# A nanobody against a BspA family leucine-rich repeat protein

The target is a BspA family leucine-rich repeat surface protein from Coriobacteriia, possibly a single domain of it. Its site is made almost entirely of loops, with hydrophobic side chains set among charged and polar ones.

Target sequence: MPAIGLPSAIRTACMFRGCRSLTSLDMAGYDLHSAVDLHHMFSECWKLEQVGASTWNIPRASDVNKMFFDCQNLHEDLRHWQLTHLILADGFSLNSPGILVPDGIDNASIRRDR

Starting nanobody: QVQLVESGGGSVQAGGSLRLSCAASGSVDSIIPAGWYRQAPGKQRELVAAINTDGETDYADFVKGRFTISRDNAKNTVYLQMNSLKPEDTAVYYCKAVVLPAGRGGETDLYWGQGTQVTVSS

Here is the predicted structure of the unmutated complex.
């Protein structure tokens, strides 16, 4: 049976970065079990309202820097994510008030790029 | 059989420098993200510095400016250059990385090194 998602993908980094007009994307139930590098995946998706990320299988996610940066309209409850492989999460949901953040992610610290 | 092996620890006087190395050994294609963590006796393990495959870095507030994380992808090695060391930097330092194995021999997964002791005396 075909898998729902991207089970062989190690990198989904920047996949939808800057998709500012996108309002909806259905990725509910996605299997991303190989994904390690997801940095900026939805960065600056200003109008995106849902993606279904709360239902994902991402046991290896390790680099989630700015994954949901500036997603002003996105509503996701991610508190149940178990990010046991986490290494980088700077700005994970900065400017994204509708994201409920899993334990171990601190959006109060922002690395300033030059 | 992937392993992370730290080296470069030891004893130095306050103000001194050490360079830690973390080499991925075994059938390794690449290190994806990596970080250095430390644990002093009776304290929780804490992030020191992290680096991703694109060279982006993150530093804990207490070490910013004194330590530099870097990587040599050809050697599958991550480094921590530690300058201006203080007695409060005394801890066991651990490397943590997600490693992509070479060939068909395993899954991409998280590894910890065994740790290397850093002791800074006043």
């Amino acid at each position: 049976m075909p898998a729902i998602g991207l089970p062989s993908a190690i990198r989904t980094a920047c996949m939808f970065r800057g998709c500012r007009s996108l309002t909806s994307l259905d990725m509910a139930g996605y299997d991303l079990h190989s994904a390690v590098d997801l940095h900026h995946m939805f960065s600056e998706c200003w109008k995106l309202e849902q993606v279904g990320a709360s239902t994902w299988n991402i046991p290896r996610a390790s680099d989630v820097n700015k994954m949901f940066f500036d997603c002003q309209n996105l509503h996701e409850d991610l508190r149940h994510w178990q990010l046991t492989h986490l290494i980088l999460a700077d700005g994970f949901s900065l400017n994204s008030p509708g994201i409920l953040v899993p334990d171990g992610i601190d959006n109060a610290s922002i690395r300033r790029d030059r | 059989q992937v392993q992370l092996v730290e080296s470069g620890g030891g004893s130095v006087q306050a103000g001194g420098s050490l360079r830690l190395s973390c080499a991925a050994s075994g059938s390794v294609d690449s290190i994806i993200p990596a970080g250095w963590y430390r644990q002093a006796p009776g304290k929780q393990r804490e992030l020191v510095a992290a680096i991703n495959t694109d060279g982006e870095t993150d530093y804990a507030d207490f070490v910013k400016g004194r330590f530099t994380i870097s990587r040599d992808n050809a050697k599958n090695t991550v480094y921590l250059q530690m300058n201006s060391l203080k007695p409060e930097d005394t801890a066991v330092y651990y490397c943590k990385a997600v490693v992509l194995p070479a060939g068909r021999g395993g899954e991409t997964d998280l590894y910890w090194g065994q740790g290397t002791q850093v002791t800074v005396s006043s």

Numbering runs sequentially along each chain, without an antibody scheme. Every structure, and whether binding goes up or down, comes from computation, with no experiment to confirm it.

At the start, the binder's CDR1 rests on target Val36, Ser62 and Ile87. CDR2 makes mostly polar contacts, and CDR3 reaches target Ile10, Arg60 and the stretch from His85 to Ile87. Each step builds on the best design so far.

## Contacts across the three CDRs

We begin with A34Q and D54E, and the design is far inferior by the score. Binder Ala34 in CDR1 only grazes target Ile87, while Asp54 in CDR2 forms a salt bridge with target Arg11 and a hydrogen bond to His39. Both side chains grow, and the variant has no reliable docked position. We cannot tell which is responsible, and keep neither.

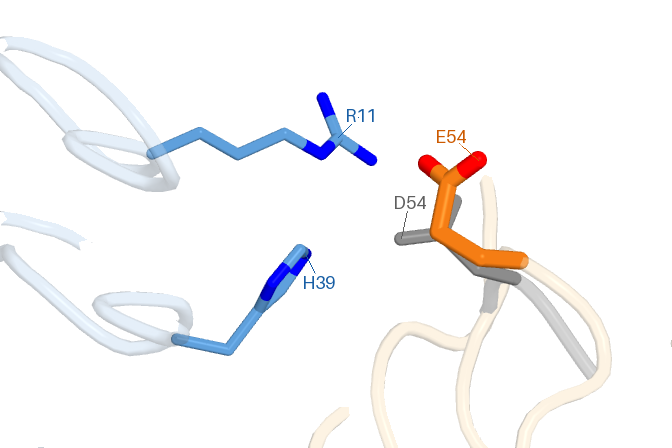
D54E beside target Arg11 and His39, with the old side chain gray, the new one orange and target residues blue. Only one of the repeated predictions is pictured each time, with dashes for its possible hydrogen bonds; the description keeps to bonds found in a majority of the models.

Next come D58N and L100M, and predicted binding is improved. Binder Asp58 in CDR2 sits near target Asp90, negative against negative; the neutral asparagine packs against it instead. In CDR3, methionine lies on target Ile10 as leucine did. Relief of repulsion is a plausible reason, although the substitutions are not tested separately. Both are carried forward.

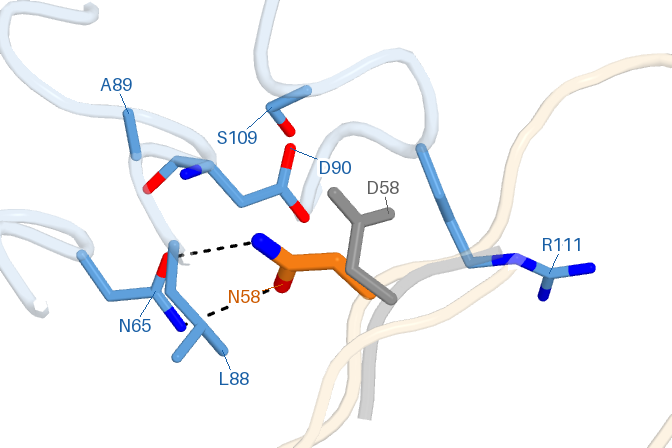
D58N with target Asn65, Leu88, Asp90 and Arg111.

With T53N, predicted binding is essentially unchanged. Threonine and asparagine at this CDR2 position both just brush target Arg11 and Asp37, so there seems little to gain or lose. Threonine stays.

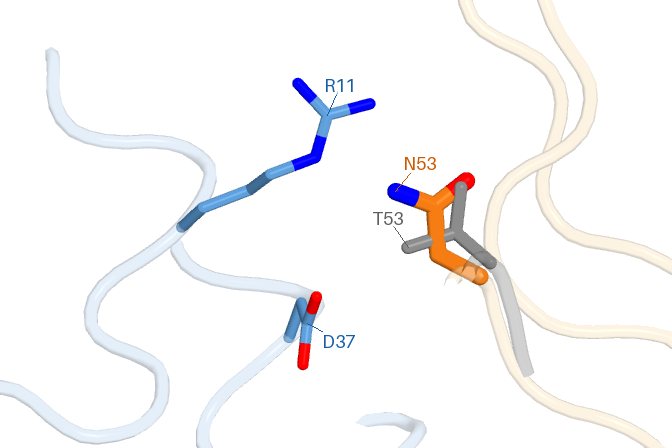
T53N near target Arg11 and Asp37.

The pair P33W and N52S is predicted to be severely damaging. Binder Pro33 packs on target Val36, Ser62 and Ile87, and Asn52 hydrogen-bonds to target Asp63 while leaning on Leu88. Afterwards, no convincing complex emerges. Tryptophan may be too large, serine too short, or both, and we drop the pair.

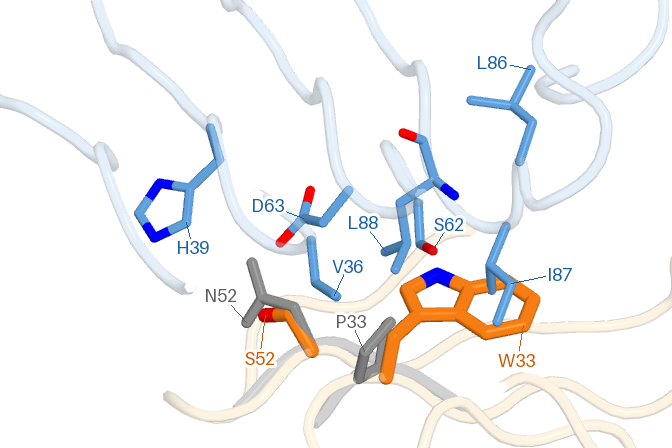
P33W and N52S, laid onto the earlier design's pose, with target Val36, Ser62, Asp63, Ile87 and Leu88.

## CDR2 opposite target Leu88 and Asp90

When we make N58G and Y59F, the modelled interface deteriorates. Glycine gives up the packing of binder Asn58 on target Asp90 and merely skims Arg111. Phe59 makes a backbone-to-backbone hydrogen bond with target Arg111, where tyrosine had no lasting contact, but binder Asn52 comes off target Leu88. The new bond apparently does not cover the losses, and neither substitution stays.

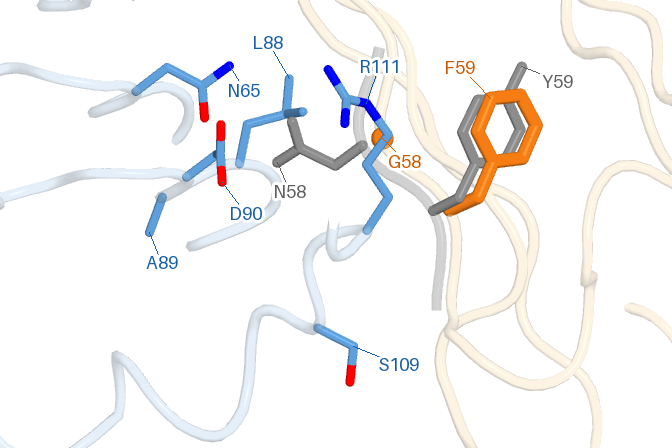
N58G and Y59F with target Leu88, Asp90 and Arg111.

Combining N58Y with M100L gives a design that is inferior by the score. Tyrosine hydrogen-bonds to target Asn65 and spreads across Leu88, Asp90 and Arg111. However, the restored leucine hardly reaches target Ile10, and binder Asn52 again loses Leu88. Either substitution could carry the cost, so Asn58 and Met100 remain.

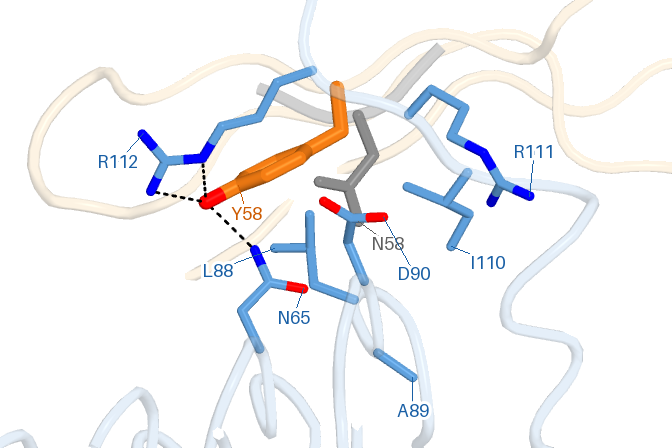
N58Y among target Asn65, Leu88, Asp90 and Arg111.

## CDR1 and CDR3 over target Val36 and Ile87

G35V with K96Y is predicted to be highly damaging. Binder Gly35 in CDR1 lies just within reach of target Ile87. Lys96 in CDR3 packs on that same residue and hydrogen-bonds to the backbone of target Leu86. The variant cannot be placed with confidence, perhaps because of added bulk or because the lysine's amine is gone. We discard both.

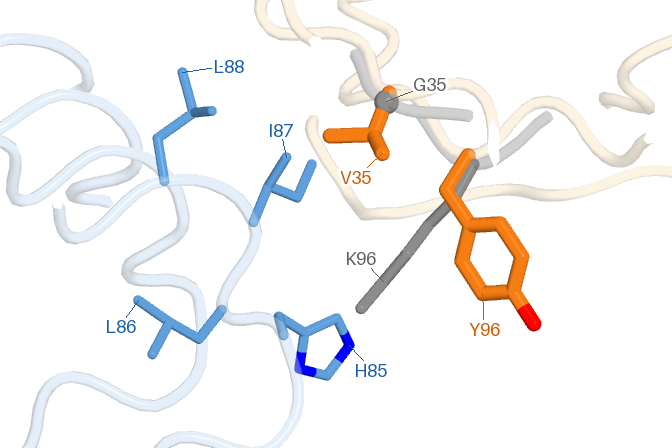
K96Y and G35V beside target His85, Leu86, Ile87 and Leu88.

I32L is predicted to be advantageous. This CDR1 residue packs on target Val36 before and after, and the gains appear elsewhere: binder Pro33 now meets target Asp37, and binder Asn58 hydrogen-bonds to target Asp90. Moving the side chain's branch point away from the backbone may let the nanobody settle more closely. Leu32 joins the best design so far.

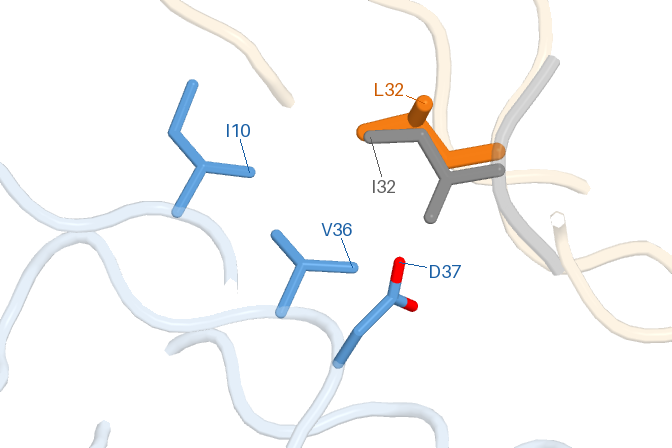
I32L with target Ile10, Val36 and Asp37.

## The polar face and its neighbors

After E56R in CDR2, predicted binding is reduced. Neither glutamate nor arginine does more than graze target His40 and Leu88. Yet binder Pro33 loses target Asp37 and Asp63, binder Thr53 loses the hydrogen bond it now makes to Asp37, and binder Asp54 sits close to that like-charged residue. The charge reversal seems to act indirectly, and we keep glutamate.

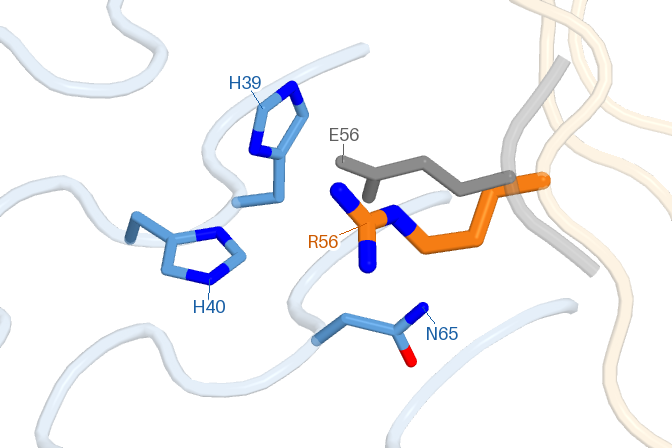
E56R near target His39, His40 and Asn65.

With T53S and N58K, the modelled interface deteriorates. Serine fails to hold threonine's hydrogen bond to target Asp37, and binder Pro33 loses that residue too. Asn58 hydrogen-bonds to target Asn65 and Asp90, whereas lysine makes only glancing contact with Leu88 and Asp90. An opposite charge does not guarantee a salt bridge. The blame cannot be divided, and both substitutions are dropped.

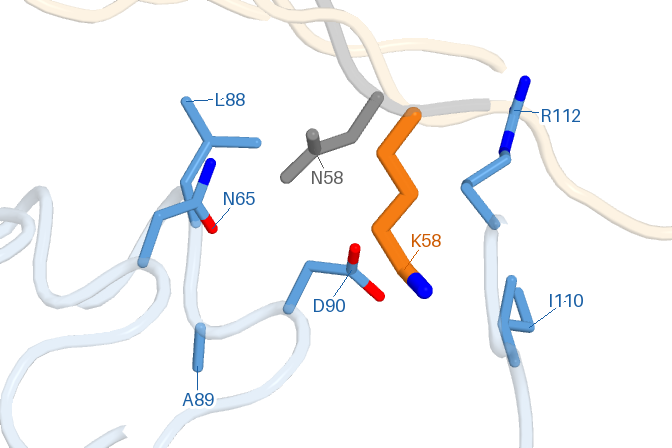
N58K with target Asn65, Leu88 and Asp90.

G35L makes the design far inferior by the score. Glycine scarcely touches target Ile87, and with leucine there is no dependable binding pose. This time the substitution stands alone, suggesting that the position lacks room for a large side chain. Glycine stays.

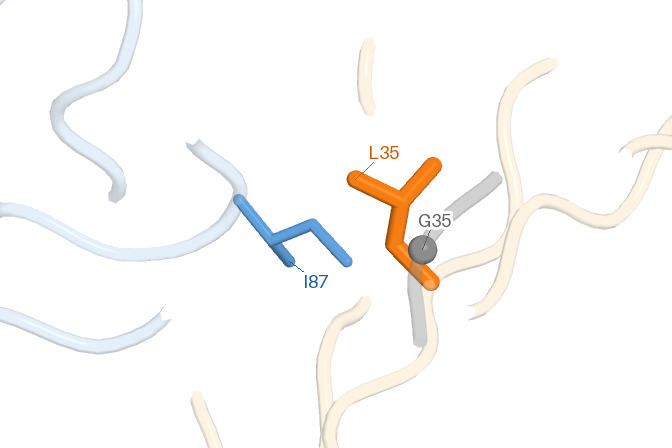
G35L next to target Ile87.

N58Y together with P101F is predicted to be tolerated, with no clear gain. Tyrosine keeps the hydrogen bond to target Asn65, loses Asp90, and packs on target Leu88, Ile110, Arg111 and Arg112. Position 101 in CDR3 has no persistent contact either way. Binder Thr57 gains a hydrogen bond to target Asp113, and binder Thr108 reaches target Val36. Against that, binder Pro33 loses target Asp37 and Ser62, and binder Asn52 its bond to Asp63. The exchange looks even, and we carry neither forward.

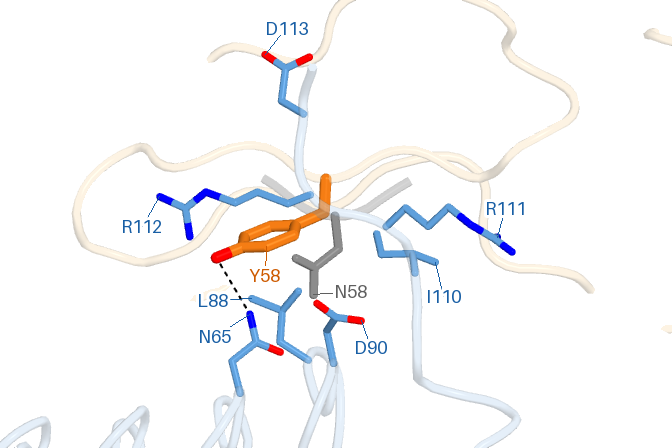
N58Y with target Asn65, Leu88, Asp90 and the stretch from Ile110 to Asp113.

## The end of CDR1 and the start of CDR2

Under A34K, predicted binding is sharply reduced. Alanine's light touch on target Ile87 gives way to a complex that cannot be modelled reliably. Glutamine was also part of a large loss here, so a long side chain may disturb the seating or the nanobody's own packing. Alanine is retained.

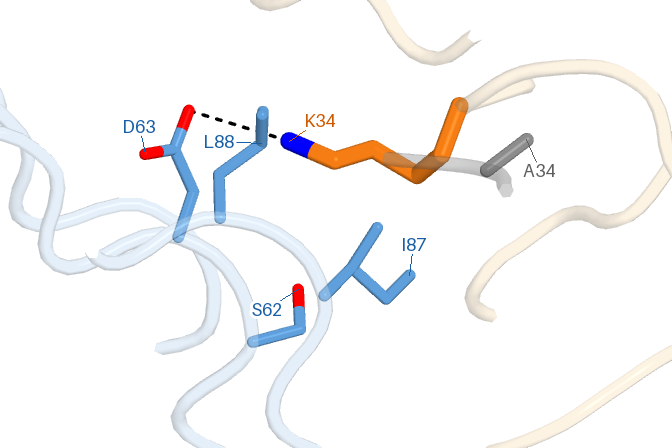
A34K with target Ser62, Asp63, Ile87 and Leu88.

One residue along, G35K is predicted to be very damaging. Glycine's faint contact with target Ile87 again gives way to an uncertain pose. Valine, leucine and lysine have all appeared in large losses here, which points to size more than polarity. We keep glycine.

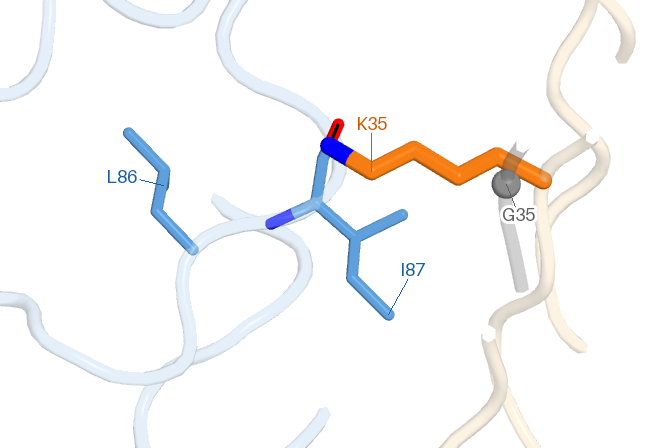
G35K beside target Leu86 and Ile87.

The N52T design is inferior by the score. Threonine still packs on target Leu88 but loses the hydrogen bond to Asp63, probably because it lacks asparagine's reach. Binder Asp54 and Asn58 also lose their bonds to target His39 and Asp90 respectively, and Pro33 leaves Asp37. Asn52 appears to steady the surrounding network, and it stays.

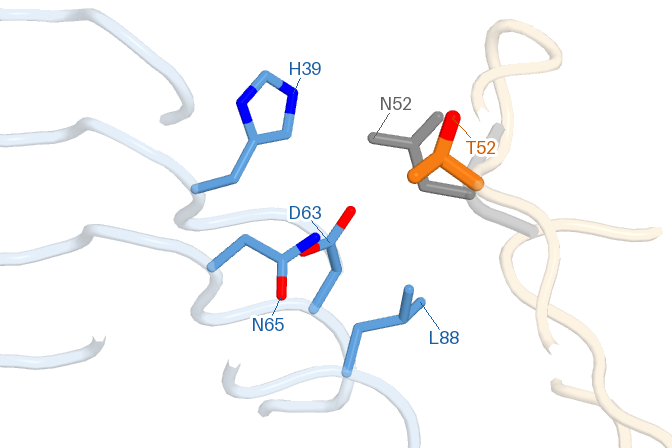
N52T with target His39, Asp63, Asn65 and Leu88.

## The margins of CDR3 and CDR2

With L110Y in CDR3, the modelled interface deteriorates greatly. Both side chains pack on target His85, but binder Pro33 and Thr53 lose their contacts with target Asp37. The larger ring may shift the nanobody, though these contacts do not fully explain so large a drop. Leucine remains.

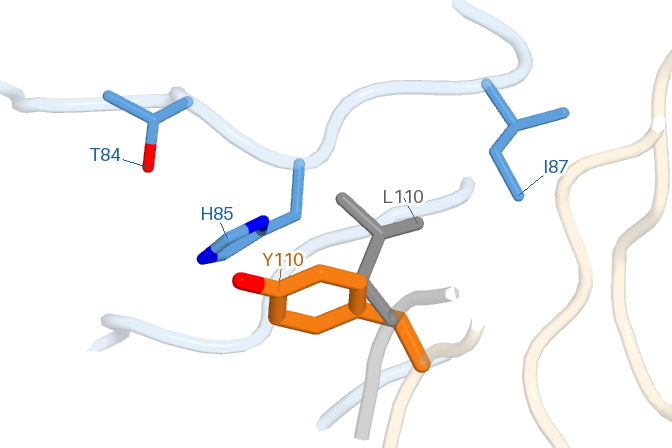
L110Y against target Thr84, His85 and Ile87.

For T53R, predicted binding is reduced. Arginine might seem a natural partner for target Asp37, yet it forfeits threonine's hydrogen bond and finds no stable contact. Binder Asp54 ends up near Asp37, Pro33 loses it, and binder Asn58 loses its bond to target Asp90. Arginine is probably too long for this spot, so threonine stays.

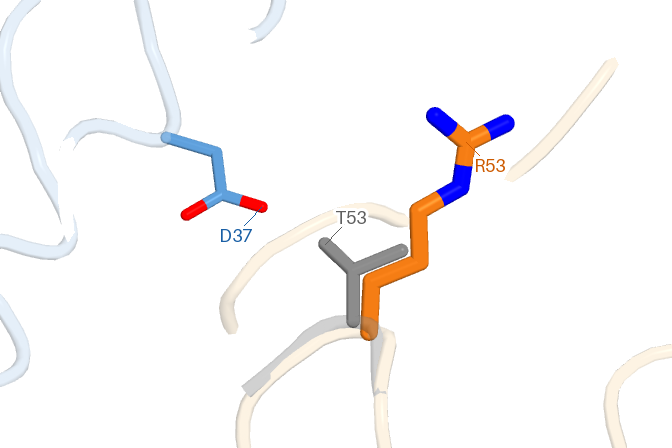
T53R near target Asp37.

P101F on its own is superior by the score. Neither proline nor phenylalanine holds a contact with the target. Binder Thr108 gains packing on target Val36, while Glu107 and Thr108 lose their salt bridge and backbone hydrogen bond to target Arg60, and binder Asp109 loses its bond to target His85. Replacing proline may reshape CDR3, but the contacts do not explain the gain. We carry Phe101 forward, and can infer that N58Y offset its benefit earlier.

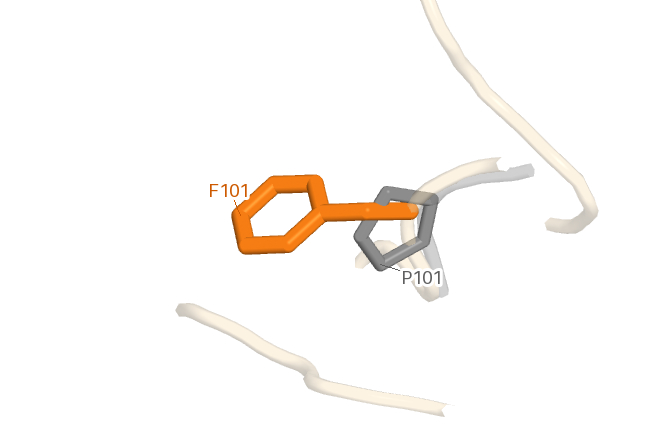
P101F, with no target residue close enough to be drawn.

Y59F leaves predicted binding about the same. Neither ring makes a steady target contact, so the hydroxyl seems dispensable. That hints that N58G drove the loss when the two were paired, although the background differed. Tyrosine stays.

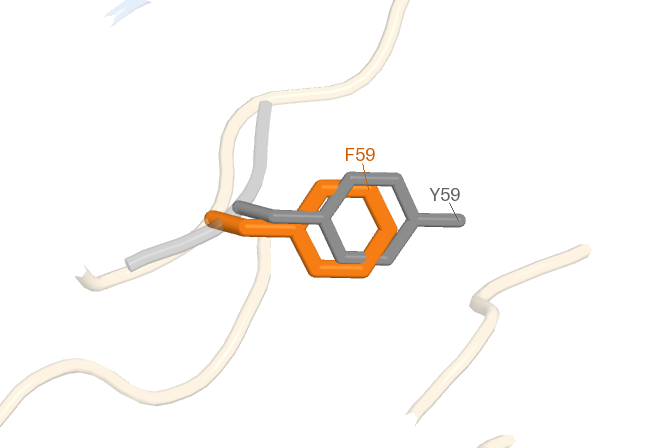
Y59F, with no target residue near enough to show.

## The whole interface

The best design overall carries I32L, D58N, L100M and P101F. It is far superior to the start by the score, and its interface is predicted with confidence.

Final nanobody: QVQLVESGGGSVQAGGSLRLSCAASGSVDSILPAGWYRQAPGKQRELVAAINTDGETNYADFVKGRFTISRDNAKNTVYLQMNSLKPEDTAVYYCKAVVMFAGRGGETDLYWGQGTQVTVSS

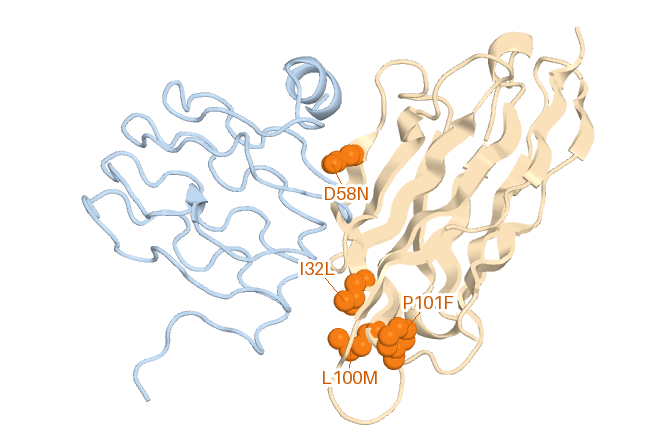
The final complex, with the target pale blue, the binder pale orange and the side chains that differ from the start as orange spheres.

So what does this target want? The predictions favor compact hydrophobic packing on target Val36, Ile87 and Leu88, supplied by binder Leu32, Pro33, Ala50, Val98 and Thr108. Binder Met100 covers target Ile10, Leu110 rests on His85, and Lys96 bonds to the Leu86 backbone, though several of these residues are never varied alone.

In CDR2, the predictions favor short polar side chains: binder Asn52 for target Asp63, Thr53 for Asp37, Asp54 for Arg11 and His39, and a neutral Asn58 for Asn65 and Asp90. They also prefer phenylalanine to proline at binder position 101, even at the expense of the bonds to target Arg60.

They argue against enlarging binder Ala34 or Gly35, putting tyrosine at 110, or replacing Asn52 with threonine. Long, positively charged side chains in CDR2 are also disfavored, however inviting the target's aspartates look.